User: The target is an HPt domain-containing protein from Pseudomonadota.

Target sequence: MIKPFILDKSVILERLGGDEEIYSMMLDMFLQDVDNNCAALQAAAASGDQALLQREAHTVKGLLATFSDDAGAAVAFTLEQQARAGRQAEAASLVTAVVARIGEVAGVLRGQSGG

Starting minibinder sequence: SSLAENIATGEGLTPAQRVALAESRRLHRMIKREFRKAKRYGPSPEAWMRVLRLIGQLQRAQAAL

Here is the predicted structure of the unmutated complex.
């Protein structure tokens, strides 16, 4: 339903002042933390802890935006808003979408990390 | 001279650009430090939020150049 993630490294680098080391560190940290971010979203949704889910969604929104994944960041923002509103069924549906998107982004980044 | 040349030499920058350049360099150091800590000690949501905040500040400093 949302647009596929397409990595544009040059756009990301421009935002980082051209710093390749920061780009590499950001990519490595994201890839290292994929399973933890997905598990945290899922656990927060399962627990019914609305504030925790809101905080986890906010973090993921920032992560996806950092890689210029505006479409993915928008889904994470919607999740954040549904969690704040206490709309548990809507939030659970969006957690599935955000988890899938994190996996998609990770797959693309791994395909580009041969440098 | 181009903006890229002025950044490299430090010449031809307005006072506002000099502030933005200094801030950008400080933020680069802080961001690298945070990533090194996260690599050593494991990332956490709090560590992510600190890094993301610093990157946002860096983007703003870069936009002011």
């Amino acid at each position: 339903m949302i647009k596929p993630f397409i990595l544009d490294k040059s756009v990301i680098l421009e935002r980082l002042g051209g710093d390749e080391e920061i780009y590499s560190m950001m990519l490595d940290m994201f890839l290292q933390d994929v399973d933890n971010n997905c598990a945290a979203l899922q656990a927060a949704a399962a627990s019914g802890d609305q504030a925790l889910l809101q905080r986890e969604a906010h973090t993921v929104k920032g992560l996806l935006a950092t890689f210029s994944d505006d479409a993915g960041a928008a889904v994470a923002f919607t999740l954040e808003q549904q969690a704040r509103a206490g709309r548990q069924a809507e939030a659970a549906s969006l957690v599935t979408a955000v988890v899938a998107r994190i996996g998609e982004v990770a797959g693309v980044l791994r395909g580009q990390s041969g440098g | 001279s181009s903006l890229a040349e002025n950044i490299a030499t430090g010449e031809g920058l307005t006072p506002a650009q000099r502030v933005a350049l200094a801030e950008s360099r400080r933020l680069h150091r802080m961001i690298k430090r945070e990533f090194r800590k996260a690599k050593r000690y494991g990332p956490s949501p709090e560590a992510w939020m600190r890094v993301l905040r610093l990157i946002g500040q860096l983007q703003r400093a870069q936009a002011a150049l």

All structures and binding effects here are computed estimates, untested by experiment.

What happens with L52Y and I55F in the binder's third helix?

Expert: Computed binding goes down, so the parent sequence stays. Leu52 rests on target Gly62 and Leu63, whereas Tyr52 shifts to Met29, Leu63 and Thr66. Ile55 only grazes the target, while Phe55 reaches its Ile22, Met26, Met29 and Thr66. Two neighboring rings may crowd this patch, since binder Ala38 and Pro43 lose target Met29.

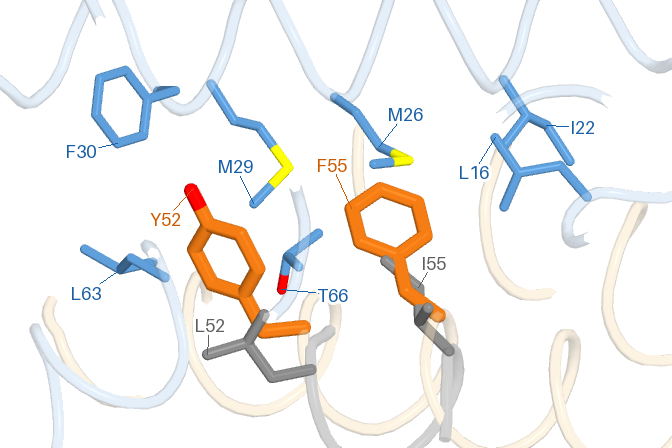
L52Y and I55F near target Met26, Met29, Leu63 and Thr66, with old side chains gray, new ones orange and target residues blue. These views use one predicted model apiece and draw its polar contacts as dashes; only those that persist from model to model count as bonds in the text.

User: And I31L with F35Y, in the second helix?

Expert: The pair is predicted to be tolerated, without gain, and is not kept. Leu31 retains target Ile22 and adds Met25. Phe35 lies across target Met25, Met26 and Met29, while Tyr35 keeps only Met25 and hydrogen-bonds to Asp28, perhaps offsetting the lost packing.

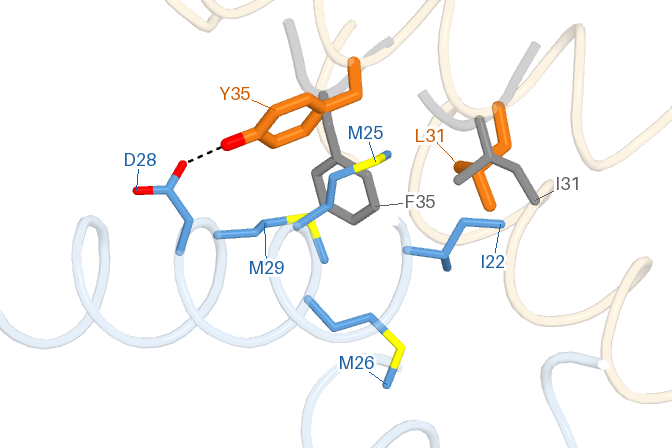
F35Y and I31L beside target Ile22, Met25, Met26, Asp28 and Met29.

User: What about K32I in the second helix and Q59W in the third?

Expert: This mutant is predicted to impair binding severely and is dropped. Ile32 preserves the packing on target Glu21, Ile22 and Met25, but cannot replace the lysine's salt bridges to Asp19 and Glu21, a likely cost. Trp59 just leans on target Arg15, as the glutamine does.

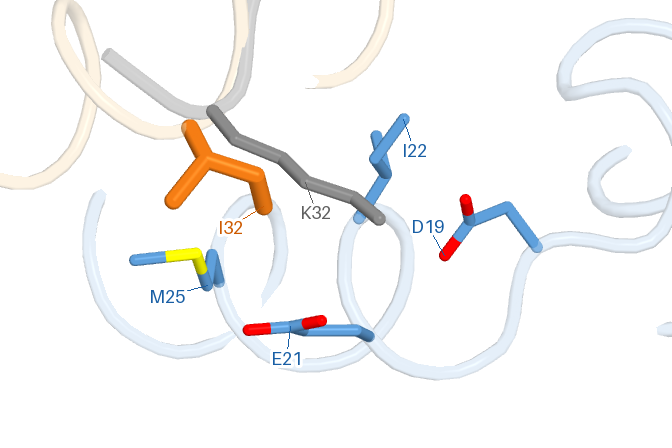
K32I beside target Asp19, Glu21, Ile22 and Met25.

User: How do K32W and A38I, both in the second helix, fare?

Expert: Computed binding falls sharply, and the mutant is discarded. It has no reliable modeled placement, so its contacts are unknown. Tryptophan removes the charge that pairs with target Asp19 and Glu21, and isoleucine adds branching where Ala38 meets target Met29. Either could be responsible.

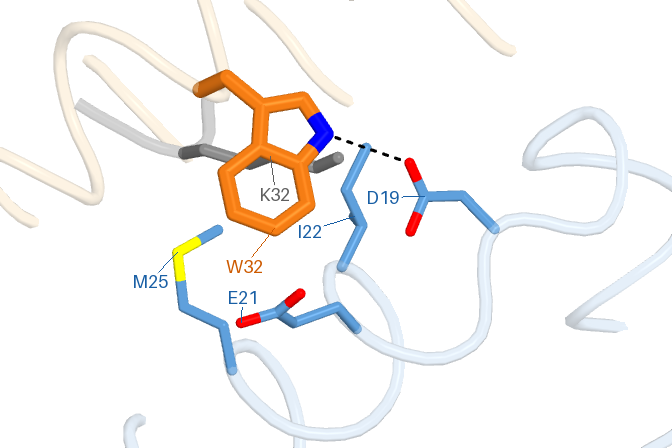
K32W with target Asp19, Glu21, Ile22 and Met25.

User: What do L52M and Q62S do in the third helix?

Expert: They are predicted to be harmless but no help, leaving the parent sequence in place. Met52 covers target Gly62 and Leu63 just as leucine does. The shorter Ser62 gives up the glutamine's touch on target Gly17, which apparently matters little.

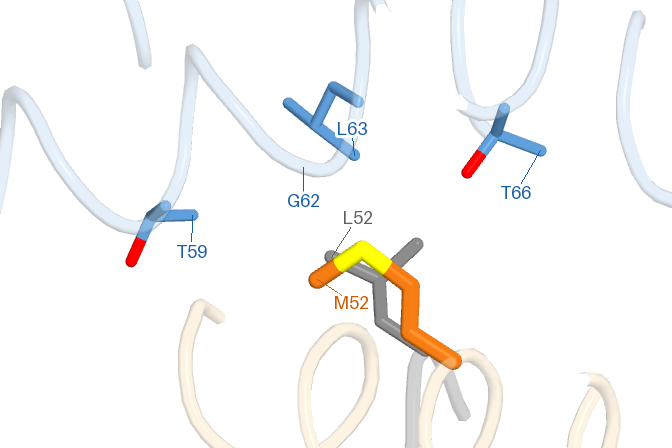
L52M near target Thr59, Gly62, Leu63 and Thr66.

User: And P43K, in the loop between those helices, with L58V in the third?

Expert: Computed binding hardly moves, so neither is adopted. Pro43 sits against target Met29 and Asp33, whereas Lys43 only brushes Asp33 and Asn36. Val58 still reaches target Leu16. The proline's packing seems dispensable.

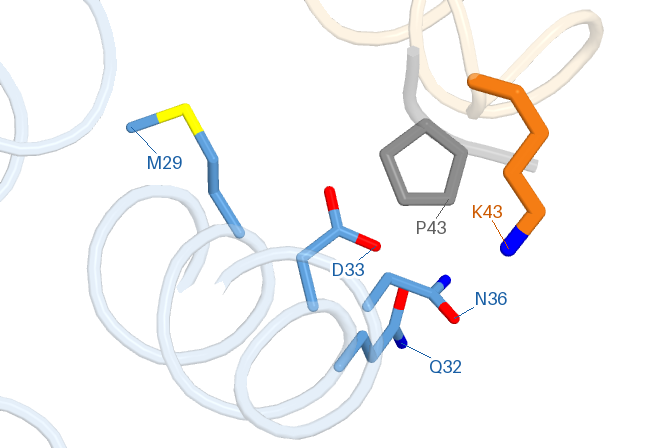
P43K near target Met29, Gln32, Asp33 and Asn36.

User: What comes of F35M with I55M?

Expert: The predicted damage is large, and the parent sequence stands. Met35 holds target Met25 and Met26 but misses Met29, while Met55 extends to target Arg15, Leu16 and Met26. Binder Trp48 also loses its hydrogen bond to target Asp33, so the added packing may come at the expense of the wider fit.

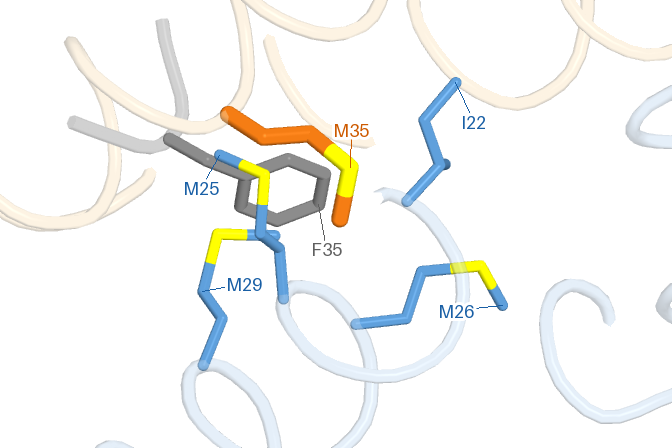
F35M beside target Ile22, Met25, Met26 and Met29.

User: How about P43S with P45R, where the loop enters the third helix?

Expert: Computed binding goes up, and this mutant becomes the parent sequence. Ser43 trades the proline's packing for a hydrogen bond to target Gln32. Pro45 scarcely reaches target Glu56, but Arg45 forms a salt bridge with it and hydrogen-bonds to Asn37. Polar side chains seem to suit this polar edge, though their separate shares are unknown.

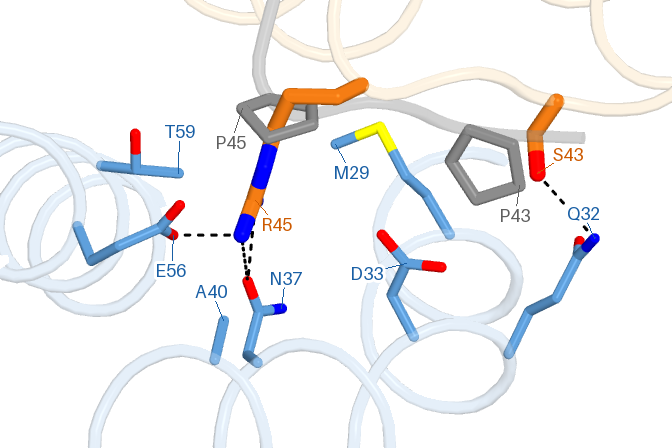
P45R and P43S near target Gln32, Asp33, Asn37 and Glu56.

User: What does R36K in the second helix do together with L52M?

Expert: Both are predicted to be tolerated, with no benefit to carry forward. Lys36 loses the arginine's salt bridge to target Glu21, suggesting that this bridge is optional. Met52 moves from target Gly62 toward Met29 and Thr66 while retaining Leu63.

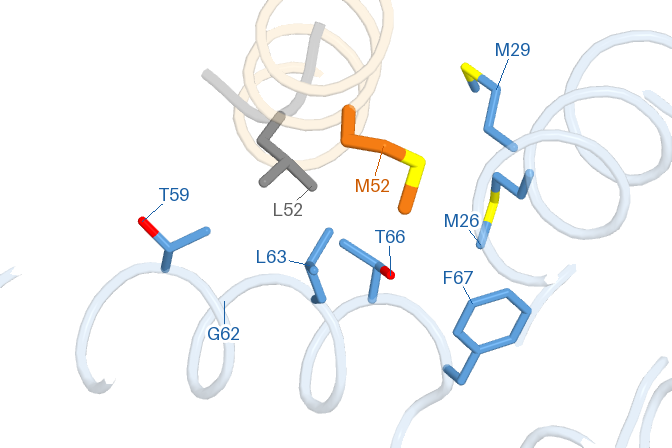
L52M near target Met29, Gly62, Leu63 and Thr66.

User: And F35V with Q59R?

Expert: The combination is predicted to be very harmful and is rejected. The small Val35 contacts target Glu21, Ile22 and Met25, abandoning Met26 and Met29. Arg59 replaces a hydrogen bond to target Arg15 with a nearby like charge, and binder Leu58 and Gln62 lose their hold on target Leu16. Both lost packing and repulsion plausibly contribute.

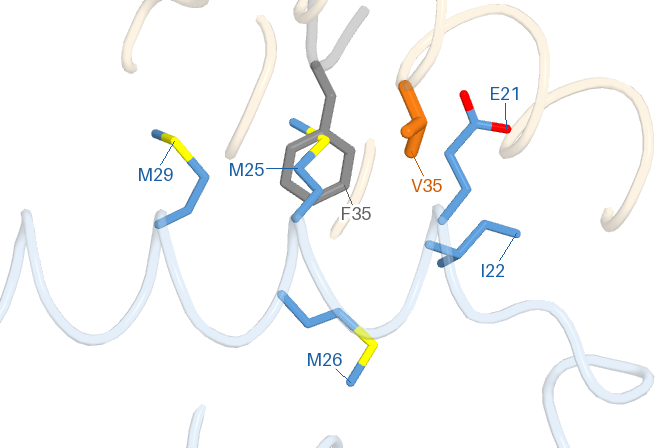
F35V beside target Glu21, Ile22, Met25, Met26 and Met29.

User: What about H28K in the second helix with Q59E?

Expert: These substitutions are predicted to improve binding, and both enter the parent sequence. His28 hydrogen-bonds to the backbone of target Leu16. Lys28 bonds to that of Gly17 instead and lies along Gly17, Asp19 and Ile22. Glu59 loses the hydrogen bond to target Arg15 but stays against it. Each new charge complements its surroundings, which may help, although neither forms a salt bridge. Binder Ser43 now also bonds to target Asp33.

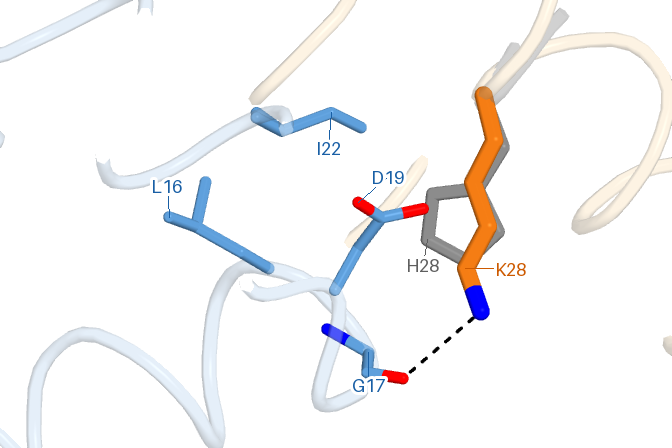
H28K beside target Leu16, Gly17, Asp19 and Ile22.

User: How does A38M with Q62L turn out?

Expert: It is predicted to be advantageous and becomes the parent sequence. The partners are unchanged, with Met38 on target Met29 and Leu62 on target Gly17. Larger or less polar side chains may bury those spots better, but the contacts alone do not explain the gain.

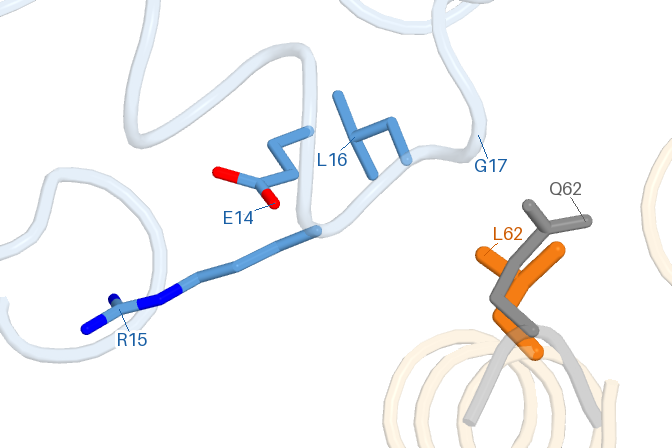
Q62L near target Glu14, Arg15, Leu16 and Gly17.

User: And K28P with L58Y?

Expert: Computed binding stays about level, so the parent sequence is retained. Pro28 loses the bond to the backbone of target Gly17 and only skims Asp19 and Ile22. Tyr58 keeps the leucine's packing on target Leu16 and adds a hydrogen bond to its backbone, possibly compensating.

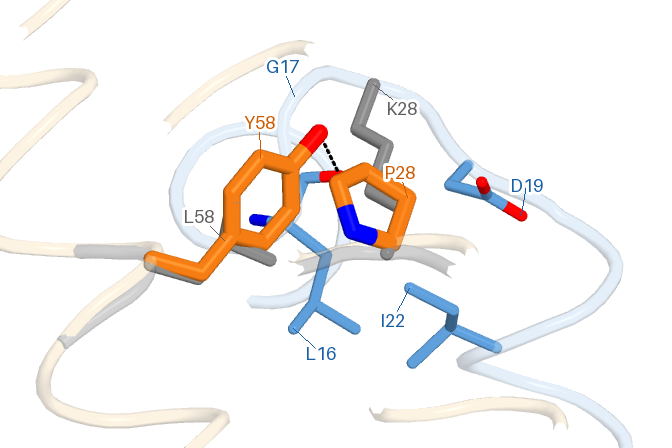
K28P and L58Y near target Leu16, Gly17, Asp19 and Ile22.

User: What happens with F35L plus W48F in the third helix?

Expert: Binding is predicted to be impaired, and neither is kept. Leu35 retains target Met25 and Met29 but loses Met26. Trp48 packs against target Met29, Phe30 and Leu63 while donating a hydrogen bond to Asp33. Phe48 stays in that area, but loses Phe30 and has no ring nitrogen to make the bond, a plausible source of the decline.

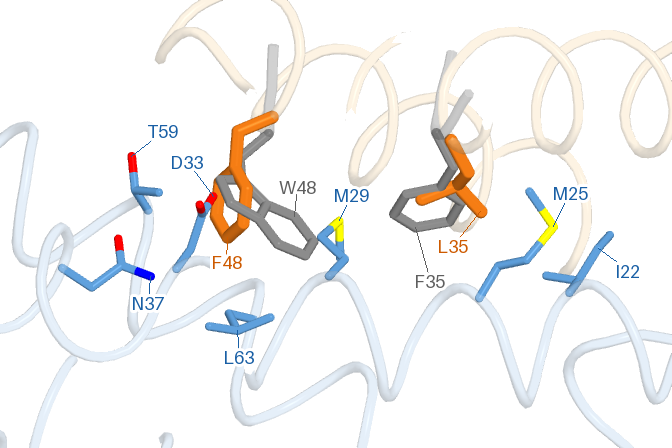
W48F and F35L near target Met25, Met29, Asp33, Thr59 and Leu63.

User: What about F35Y with R36I?

Expert: Computed binding drops steeply, so the mutant is set aside. Tyr35 again gives up target Met26 and bonds to Asp28. Ile36 loses the arginine's contact with target Met25, and binder Lys32 loses its salt bridge to target Asp19, which Lys28 takes over. Since F35Y is tolerated in an earlier mutant, suspicion falls on removing the positive charge at 36 near this acidic patch, though the backgrounds differ.

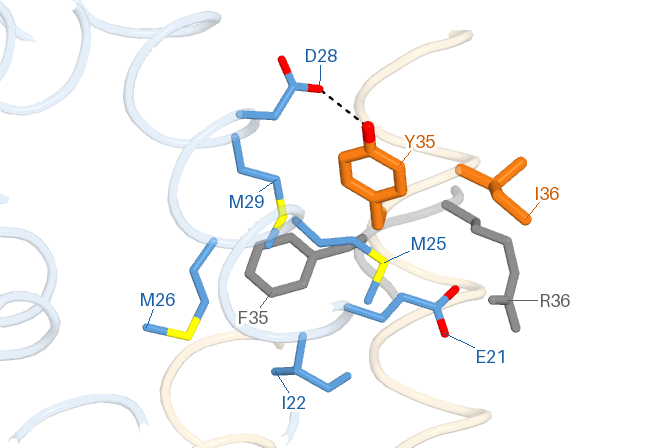
F35Y and R36I beside target Glu21, Met25, Met26, Asp28 and Met29.

User: And F35L paired with L62M?

Expert: This pair is predicted to be neutral and is not taken up. Leu35 covers target Met25 and Met26 but not Met29, while binder Trp48 and Ile55 pick up target Met26. Met62 touches target Gly17 as leucine does. Leucine can apparently serve at 35, which points to W48F in the earlier decline.

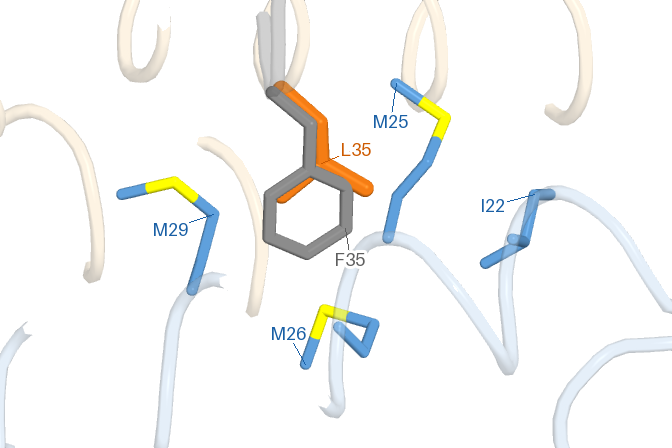
F35L beside target Ile22, Met25, Met26 and Met29.

User: How do F35H and L58E fare?

Expert: They are predicted to be highly damaging, and the parent sequence holds. His35 keeps target Met25 and Met29 and bonds to Asp28, but leaves Met26. Glu58 loses the leucine's packing on target Leu16, barely reaching it or Arg15. Both put polar groups against greasy surfaces, probably a poor exchange.

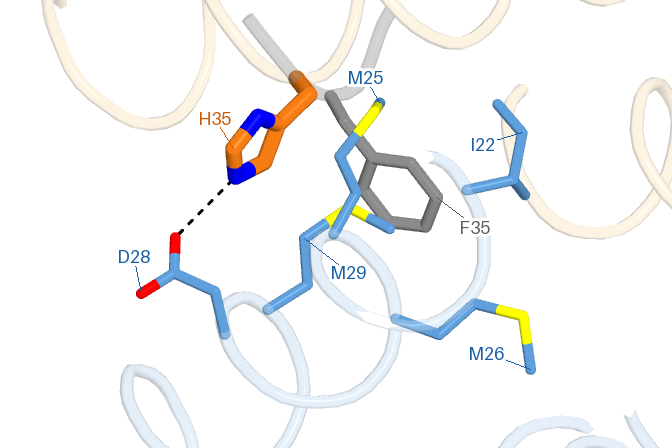
F35H beside target Met25, Met26, Asp28 and Met29.

User: What does K28Y with I31L do?

Expert: Computed binding goes down, and the mutant is passed over. Tyr28 bonds to the backbone of target Leu16 rather than Gly17, keeping Asp19 but losing Ile22. Leu31 stays on target Ile22. Binder Leu58 loses target Leu16, so the bulky ring may disturb this corner. That seems likelier than lost charge alone, given that proline is tolerated at 28 alongside L58Y.

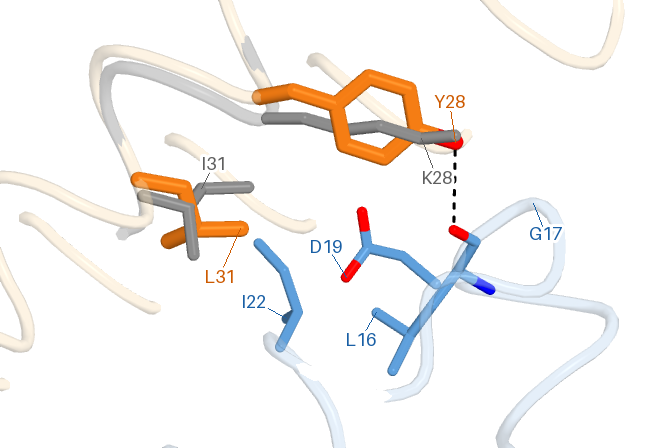
K28Y and I31L near target Leu16, Gly17, Asp19 and Ile22.

User: And L52F with L62Q?

Expert: Predicted binding is essentially unchanged, so neither is kept. Phe52 retains target Gly62 and Leu63 and adds Thr66, showing that a ring can fit here. Gln62 still touches target Gly17. That this reversal is tolerated hints that Met38 supplies the earlier gain, unless Phe52 masks a loss.

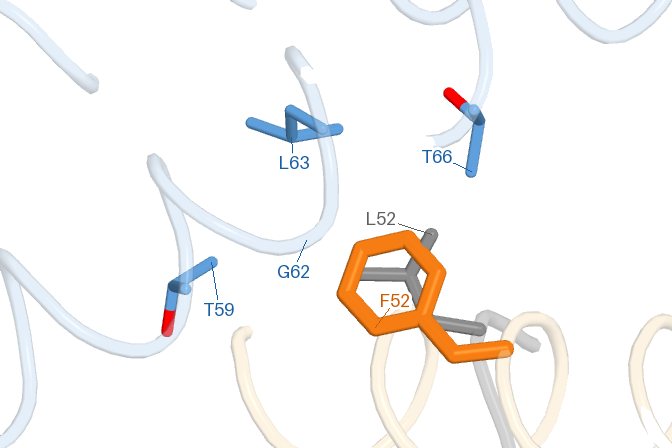
L52F near target Thr59, Gly62, Leu63 and Thr66.

User: Which design is best overall?

Expert: The one carrying H28K, A38M, P43S, P45R, Q59E and Q62L. Its computed binding is far above that of the starting design, and its interface is modeled with confidence.

Final sequence: SSLAENIATGEGLTPAQRVALAESRRLKRMIKREFRKMKRYGSSREAWMRVLRLIGQLERALAAL

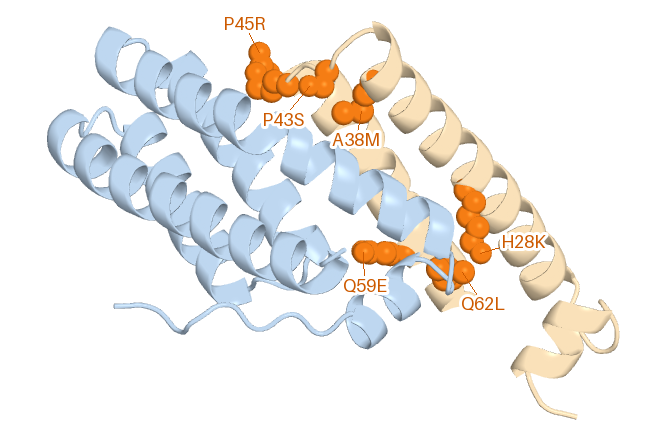
The final complex, with the target pale blue, the binder pale orange and side chains that differ from the start as orange spheres.

User: What does this target want from a binder?

Expert: The predictions favor a hydrophobic center over target Met25, Met26, Met29, Phe30 and Leu63. On the binder, that means phenylalanine at 35, with leucine a possible alternative, methionine at 38, and leucine, methionine or phenylalanine at 52. Tryptophan suits 48, where it both packs and bonds to target Asp33.

Around that center, they favor complementary polar groups: binder Lys28 and Lys32 toward the target's Gly17 to Glu21 stretch, a positive residue at 36, Ser43 toward target Asp33, Arg45 toward target Glu56, and Glu59 beside target Arg15. Binder position 58 needs to cover target Leu16, while 62 is permissive.

Because the substitutions come in pairs, individual blame is uncertain. Still, the predictions argue against removing the charge at binder position 32 or 36, valine, methionine or histidine at 35, phenylalanine at 48, tyrosine at 28, larger residues at 55, glutamate at 58, and arginine or tryptophan at 59.